Interviewer: The target is thioredoxin from Mycoplasmatota: MPIFDIHSTEDINNKILTSPNVVIVFHQPNCGACILYENTIDEVNKKFDNQNLVIIRMNVRENPNFARENLVQGTPTSLFYKNGKQVRRFEGYVTTEVLEGHLKNSKLIS

The starting minibinder is: SLREELRRMMRRFMGRNAEKYADLIERHFDAAKALYDEVLAGGGSLRAARRQLFYSVISEIDRVDPAVFDEALRRYEAQ

Structure prediction before any mutation:
């Protein structure tokens, strides 16, 4: 499944409501840690392509109100949604191994 | 100790900037150690755990000083 670059509040909310497993990654330009995290996100998306994991990249500069409404204070920030409900959030860069653990513990992948 | 190891890594890859950001590095040690421990608990190598530790802390430096982040990352990846 492709990684989605979505900035519209309506389109993000539609993904959250229509997909059982959603990760939102908040990022911004000139964020070195965000660039490192893209590698982690790409690896996870490829590895779990067969599990209907929807990954959204949300550039905070494109919709600052959405980032603020979700209490995003820095980038990268990751939010996990399961069946339309937020089940986990964390800030900062994590490796593929840590992200997989978080996804498994939150039941977004098996 | 892992705290001393982090300080050595920061001095090695940030030089004098390790002193400039010593308080920031210390404030983020506990969170970085938790991720370090997660890598090891998940069966990851010591090398992977140390990378997680380092990248976690320099990612916080990126928020306040992107030039220092870029240099630290470049030096780390060149080793």
């Amino acid at each position: 499944m492709p990684i989605f670059d979505i900035h519209s509040t309506e389109d993000i909310n539609n993904k959250i409501l229509t997909s059982p497993n959603v990760v939102i990654v908040f990022h911004q330009p000139n964020c070195g840690a965000c660039i490192l995290y893209e590698n982690t996100i790409d690896e996870v998306n490829k590895k779990f392509d067969n599990q209907n994991l929807v990954i959204i990249r949300m550039n905070v500069r494109e919709n600052p109100n959405f980032a603020r409404e979700n209490l995003v204070q820095g980038t990268p920030t990751s939010l996990f949604y399961k069946n339309g409900k937020q089940v986990r959030r964390f800030e900062g860069y994590v490796t593929t191994e840590v992200l997989e653990g978080h996804l498994k513990n939150s039941k977004l992948i098996s | 100790s892992l705290r001393e190891e982090l300080r050595r890594m920061m001095r090695r890859f940030m030089g004098r900037n390790a002193e400039k950001y010593a308080d920031l590095i210390e404030r983020h040690f506990d969170a970085a150690k938790a991720l370090y421990d997660e890598v090891l608990a998940g069966g990851g190598s010591l090398r992977a755990a140390r990378r997680q530790l380092f990248y976690s802390v320099i990612s916080e430096i990126d928020r306040v000083d992107p030039a220092v982040f870029d240099e630290a990352l470049r030096r780390y990846e060149a080793q």

Designer: Every structure and binding outcome discussed here is a computational prediction, not a measurement.

Interviewer: The first trial swaps the binder's Arg63 to Met. Would one anticipate lower predicted affinity than with the starting design?

Designer: Yes, it is predicted to bind less well. Arg63, in the binder's third helix, lies against the target's Gly74 and hydrogen-bonds to the backbone of its Thr75. Methionine cannot donate that bond, which may be why the variant has no reliable placement. The starting design remains the incumbent, the best so far.

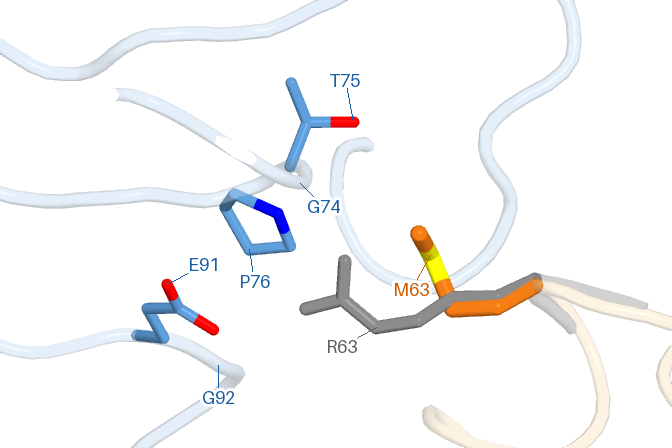
Arg63 to Met near target Gly74 and Thr75, overlaid on the earlier pose, with the old side chain gray, the new one orange and target residues blue. Only one of the repeated predictions is pictured each time, with dashes for its possible hydrogen bonds; the text follows the consensus of the predictions, so the two can differ.

Interviewer: Would Phe69 to Ser with Glu77 to Arg be expected to bind less well than the incumbent?

Designer: Yes, far less well by prediction. In the fourth helix, Phe69 rests on target Gly32 and Glu77 only grazes target Leu36. The variant's position is uncertain. Losing a broad ring over glycine could matter, but the charge reversal may contribute too.

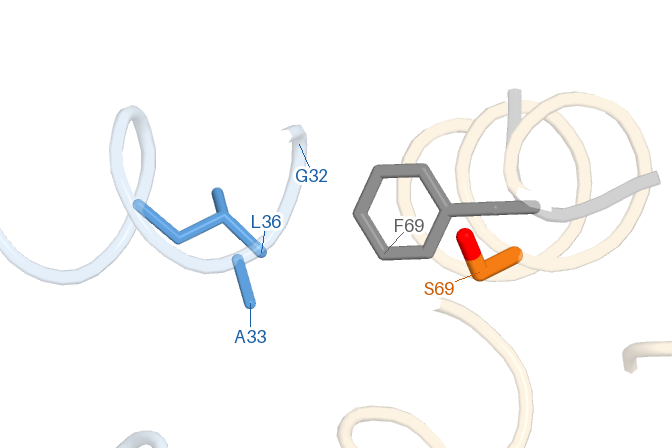
Phe69 to Ser beside target Gly32, Ala33 and Leu36.

Interviewer: Does Glu26 to Asp with Tyr55 to Leu improve predicted binding?

Designer: Yes, the predicted gain is large, and both swaps enter the incumbent. Position 26 makes no lasting target contact with either residue. Leu55, in the third helix, meets target Leu36 and Tyr93, just as tyrosine does. A smaller hydrophobic side chain may fit there more comfortably, but the contacts don't explain the gain, and neither swap can claim it alone.

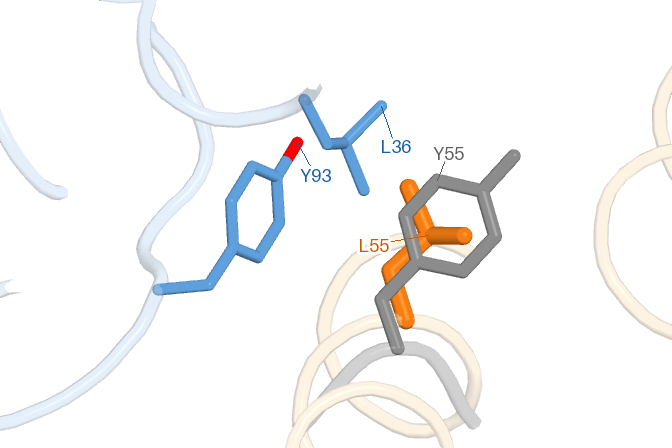
Tyr55 to Leu beside target Leu36 and Tyr93.

Interviewer: What is your best estimate for Gln52 to Tyr with Leu55 to Glu: is predicted binding strengthened, weakened or preserved?

Designer: Much weakened, by this estimate. Gln52, also in the third helix, hydrogen-bonds to the backbone and side chain of target Thr95 and nestles against target Val98. Tyrosine replaces its amide with a bulky ring, while glutamate brings charge to the hydrophobic patch under Leu55. Either could explain why no dependable pose emerges.

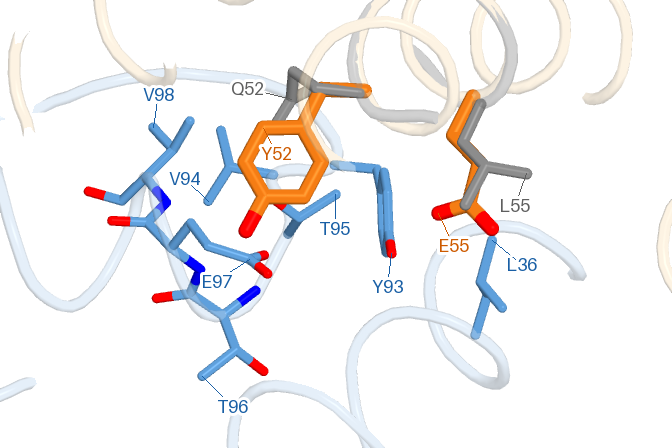
Gln52 to Tyr and Leu55 to Glu, overlaid on the earlier pose near target Leu36, Tyr93 and Thr95.

Interviewer: Would one expect Ala48 to Glu to bind less well than the incumbent?

Designer: Yes, much weaker binding is predicted. Ala48, in the third helix, just brushes target Glu97. Glutamate reaches further and presses against it, bringing negative charges together. Repulsion probably outweighs the added contact.

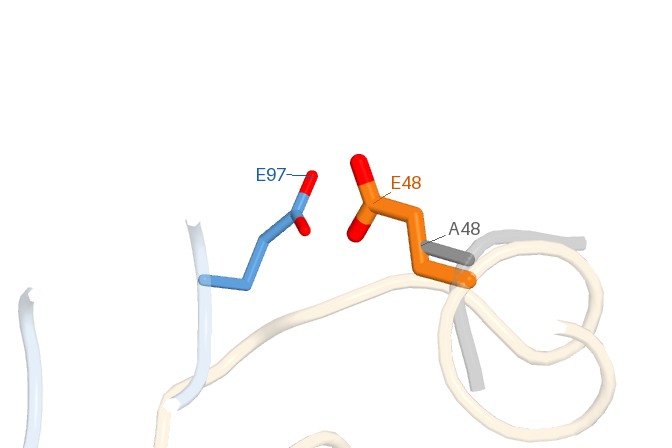
Ala48 to Glu beside target Glu97.

Interviewer: Would Asp62 to Leu with Leu73 to Arg be predicted to bind less well?

Designer: Yes, far less well in the prediction, with no settled pose. Asp62, in the third helix, hydrogen-bonds to the backbone of target Gly32 and Ala33. Backbone amides at the start of a helix suit a carboxylate, and leucine cannot accept their bonds. Meanwhile, arginine replaces the fourth helix's hydrophobic contact between Leu73 and target Leu36. Both losses are plausible causes.

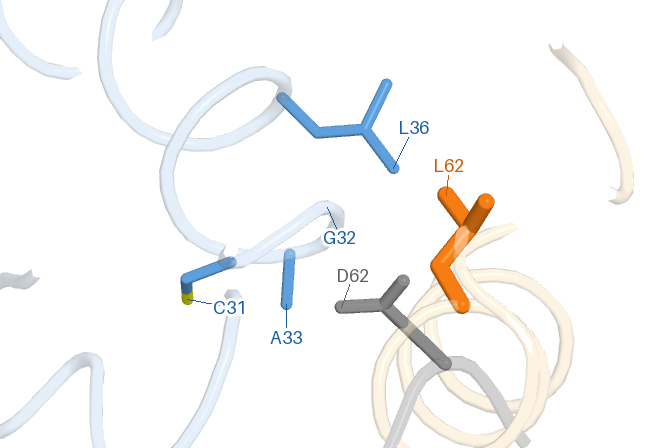
Asp62 to Leu beside target Cys31, Gly32 and Ala33.

Interviewer: Does Phe69 to His improve modelled binding?

Designer: No, it is predicted to make binding much worse. The contact with target Gly32 gives way to an uncertain pose. Histidine is smaller and more polar, so a flat ring alone is apparently not enough.

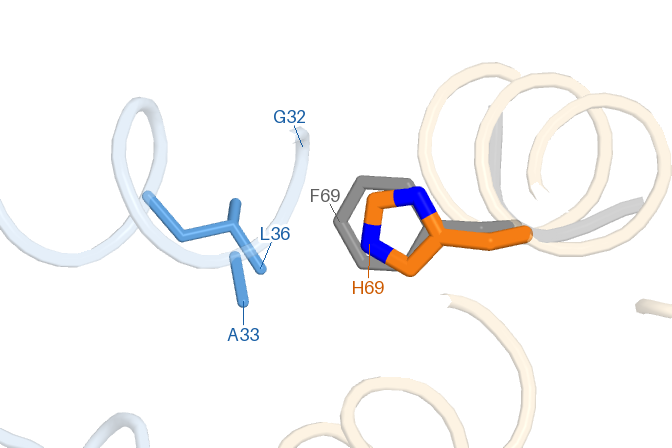
Phe69 to His beside target Gly32, Ala33 and Leu36.

Interviewer: Would you estimate that Phe69 to Arg strengthens, weakens or preserves predicted binding?

Designer: It weakens it greatly, by this estimate, and the binder cannot be placed reliably. Glycine has no side chain, so target Gly32 leaves backbone exposed for phenylalanine to cover. Flexible, charged arginine seems a poor substitute for that nonpolar face.

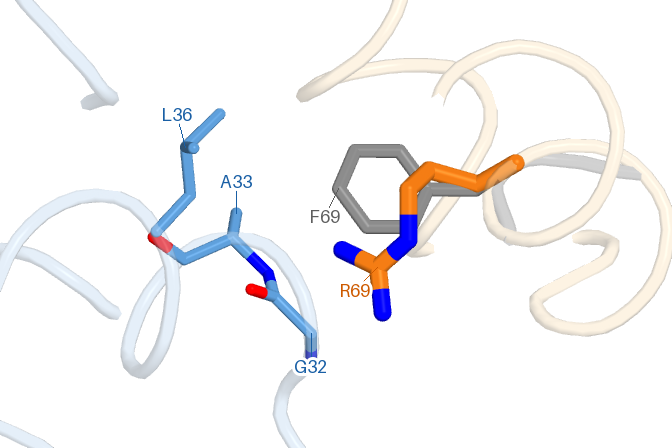
Phe69 to Arg, overlaid on the earlier pose near target Gly32 and Leu36.

Interviewer: Would one anticipate lower computed affinity from Gln52 to Phe with Ile58 to Leu?

Designer: Yes, a steep drop is predicted, with no trustworthy pose. Phenylalanine cannot reproduce the hydrogen bonds from Gln52 to target Thr95. Ile58, in the same helix, has no consistent target contact, so suspicion falls on position 52, though this pair cannot settle it.

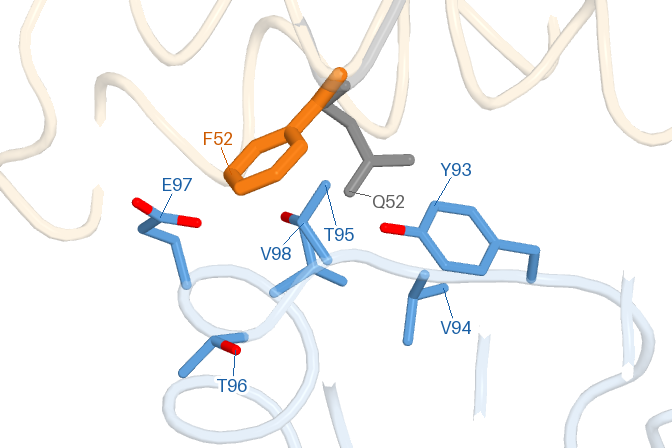
Gln52 to Phe, overlaid on the earlier pose near target Thr95 and Val98.

Interviewer: Would Leu35 to Ile with Glu38 to Ala be expected to bind less well?

Designer: Yes, the prediction is far worse. Both sit in the second helix, where Leu35 touches target Val94 and Val98, and Glu38 hydrogen-bonds to target His102. Isoleucine reshapes the hydrophobic contact and alanine cannot make the bond. Either might leave the pose as unresolved as it is.

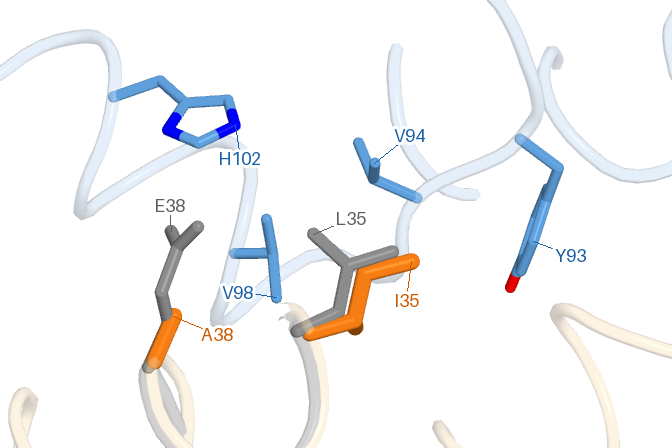
Leu35 to Ile and Glu38 to Ala, overlaid on the earlier pose near target Val94, Val98 and His102.

Interviewer: Does Arg63 to Lys with Phe69 to Leu improve computed binding?

Designer: No, predicted binding is much worse, and the placement is unclear. In this incumbent, Arg63 only skims target Gly74, Thr75 and Gly92, while Phe69 covers target Gly32. Lysine keeps the charge and leucine the hydrophobicity, suggesting that shape matters at one position or both.

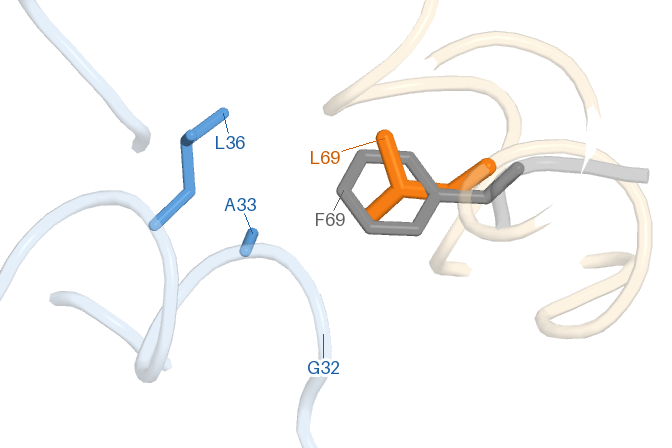
Phe69 to Leu beside target Gly32, Ala33 and Leu36.

Interviewer: What is your best estimate for Arg63 to Gln?

Designer: It greatly weakens predicted binding. Yet glutamine hydrogen-bonds to the backbone of target Thr75, which arginine here scarcely reaches. The contacts don't account for the loss, and they show that an added hydrogen bond need not mean a better design.

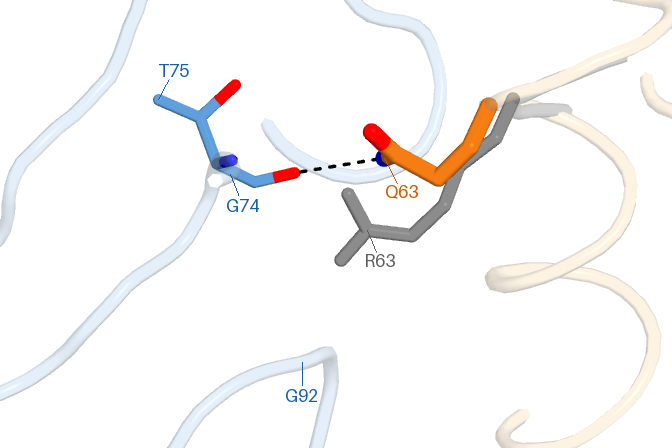
Arg63 to Gln beside target Gly74, Thr75 and Gly92.

Interviewer: Would one expect Leu55 to Tyr with Val68 to Ala to bind less well?

Designer: Yes, far weaker binding is predicted. The fit of Leu55 against target Leu36 and Tyr93 gives way to a doubtful pose. That is consistent with a preference for leucine, but Val68, despite making no regular target contact, may support the binder's fourth helix, so neither swap can be singled out.

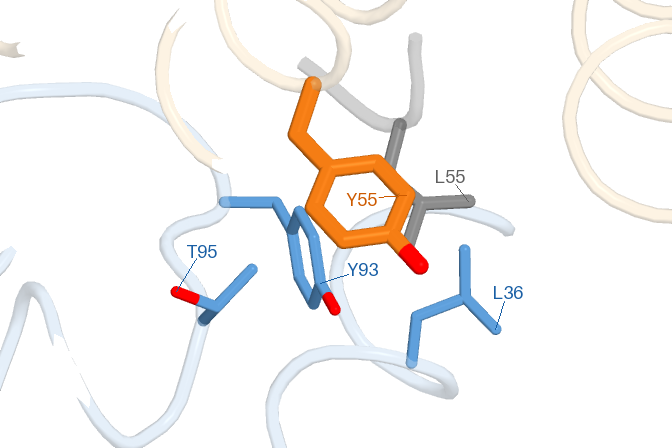
Leu55 to Tyr beside target Leu36, Tyr93 and Thr95.

Interviewer: Would Gln52 to Ile be predicted to bind less well than the incumbent?

Designer: Yes, far less well as modelled, with no convincing pose. Isoleucine offers hydrophobic surface for target Val98 but no side-chain hydrogen bonds for target Thr95. With nothing else changed, this suggests that the glutamine amide helps anchor the binder.

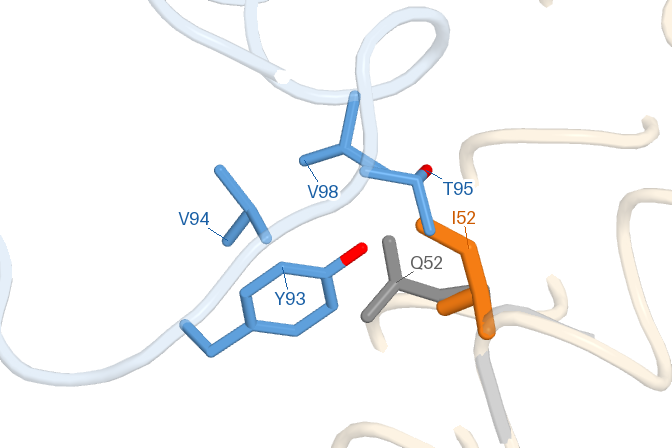
Gln52 to Ile, overlaid on the earlier pose near target Thr95 and Val98.

Interviewer: Does Leu35 to Val improve predicted binding?

Designer: No, computed binding is much worse, and the binder finds no definite position. Valine is shorter and may fall short of target Val94 and Val98. Like isoleucine, it also branches close to the backbone, which could suit this helix and contact less well than leucine does.

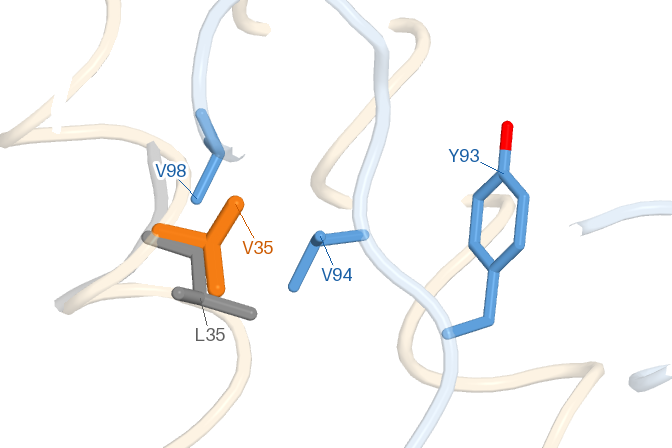
Leu35 to Val, overlaid on the earlier pose near target Val94 and Val98.

Interviewer: Would you estimate that Pro66 to Arg strengthens, weakens or preserves modelled binding?

Designer: It strengthens it, by this estimate, and joins the incumbent. Pro66, early in the fourth helix, has no sustained contact with the target. Arginine reaches target Gly32, and the binder's Phe69 now also touches target Leu36. The gain may come from the longer side chain, from the helix settling differently without proline, or both.

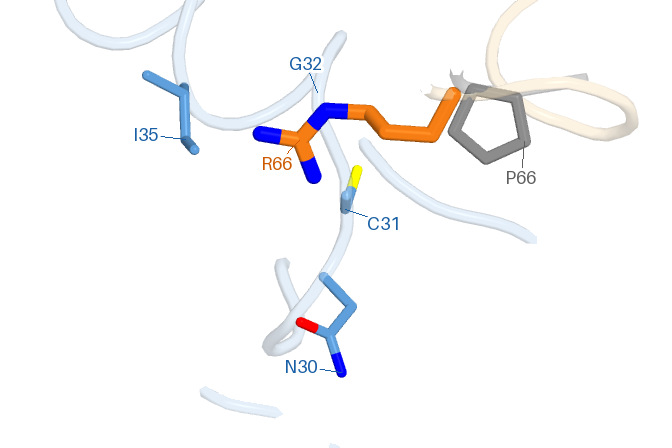
Pro66 to Arg beside target Asn30, Cys31, Gly32 and Ile35.

Interviewer: Would one anticipate lower predicted affinity from Arg63 to Gln with Arg66 to Ser?

Designer: Yes, much weaker binding is predicted. Arg63 now hydrogen-bonds to the backbone of target Thr75, and glutamine preserves that, while short Ser66 loses touch with target Gly32. The lost contact may hurt, but Arg63 to Gln is already costly alone in the earlier design, so serine cannot take all the blame.

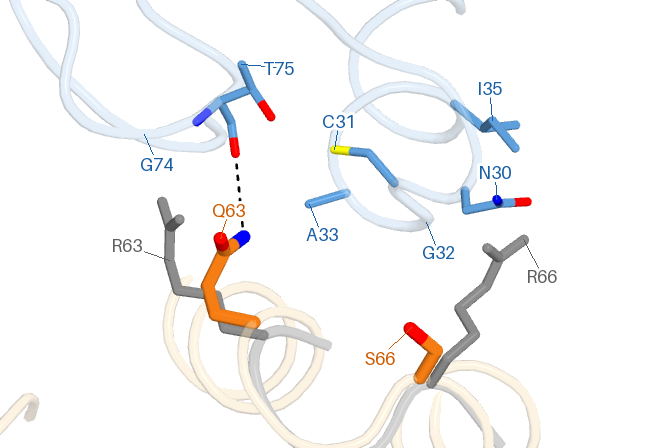
Arg63 to Gln and Arg66 to Ser near target Gly32, Gly74 and Thr75.

Interviewer: Would Gln52 to Phe, by itself, be expected to bind less well?

Designer: Yes, far less well by prediction, without a credible pose. This swap is damaging even with Ile58 intact. As with isoleucine, the likely reason is the loss of hydrogen bonds to target Thr95, perhaps compounded by the ring's bulk.

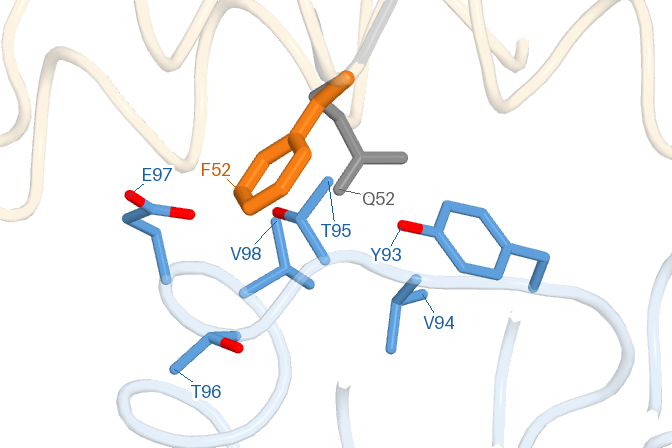
Gln52 to Phe, overlaid on the earlier pose near target Val94, Thr95 and Val98.

Interviewer: Does Ser56 to Leu improve computed binding?

Designer: No, it is predicted to make binding much worse. Either residue at this third-helix position only brushes target Tyr93, and the binder's Gln52 gains contact with target Val94. Those contacts leave the drop unexplained.

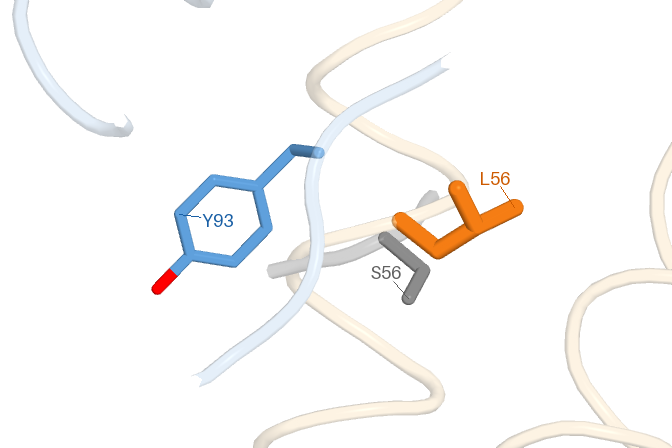
Ser56 to Leu beside target Tyr93.

Interviewer: Which design comes out best overall?

Designer: The one carrying Glu26 to Asp, Tyr55 to Leu and Pro66 to Arg. It is predicted to bind far better than the start, through a confidently modelled interface.

Its sequence is: SLREELRRMMRRFMGRNAEKYADLIDRHFDAAKALYDEVLAGGGSLRAARRQLFLSVISEIDRVDRAVFDEALRRYEAQ

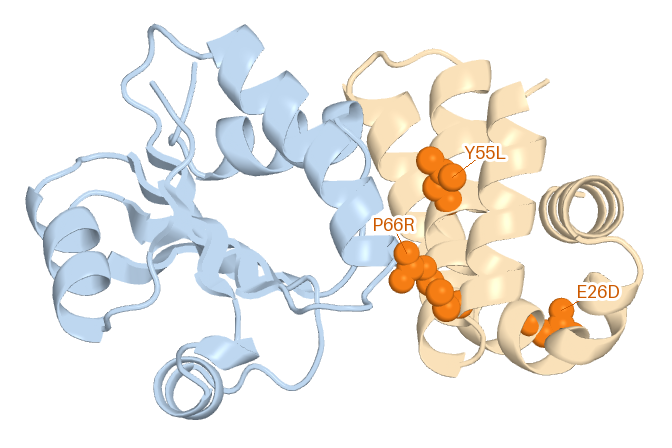
The final complex, with the target pale blue, the binder pale orange and side chains that differ from the start as orange spheres.

Interviewer: What does this target want from a binder?

Designer: The predictions favor polar side chains that meet its exposed backbone: glutamine at binder position 52 for target Thr95, and arginine at 63 for target Thr75. Asp62 likewise bonds to target Gly32 and Ala33, and Glu38 to target His102, although neither is changed in isolation.

Around those, they favor hydrophobic residues of particular shapes: Leu35 against target Val94, Leu55 against target Leu36 and Tyr93, and Phe69 across target Gly32 and Leu36. Leu73 also meets that leucine, with the evidence for positions 55 and 73 coming only from paired swaps. Arginine at 66 adds cover over target Gly32, and the binder's uncharged Val39 and Ala48 sit against target Glu97.

They disfavor negative charge at binder position 48, hydrophobic replacements for Gln52, methionine or glutamine at 63, polar or charged replacements for Phe69, valine at 35 and leucine at 56.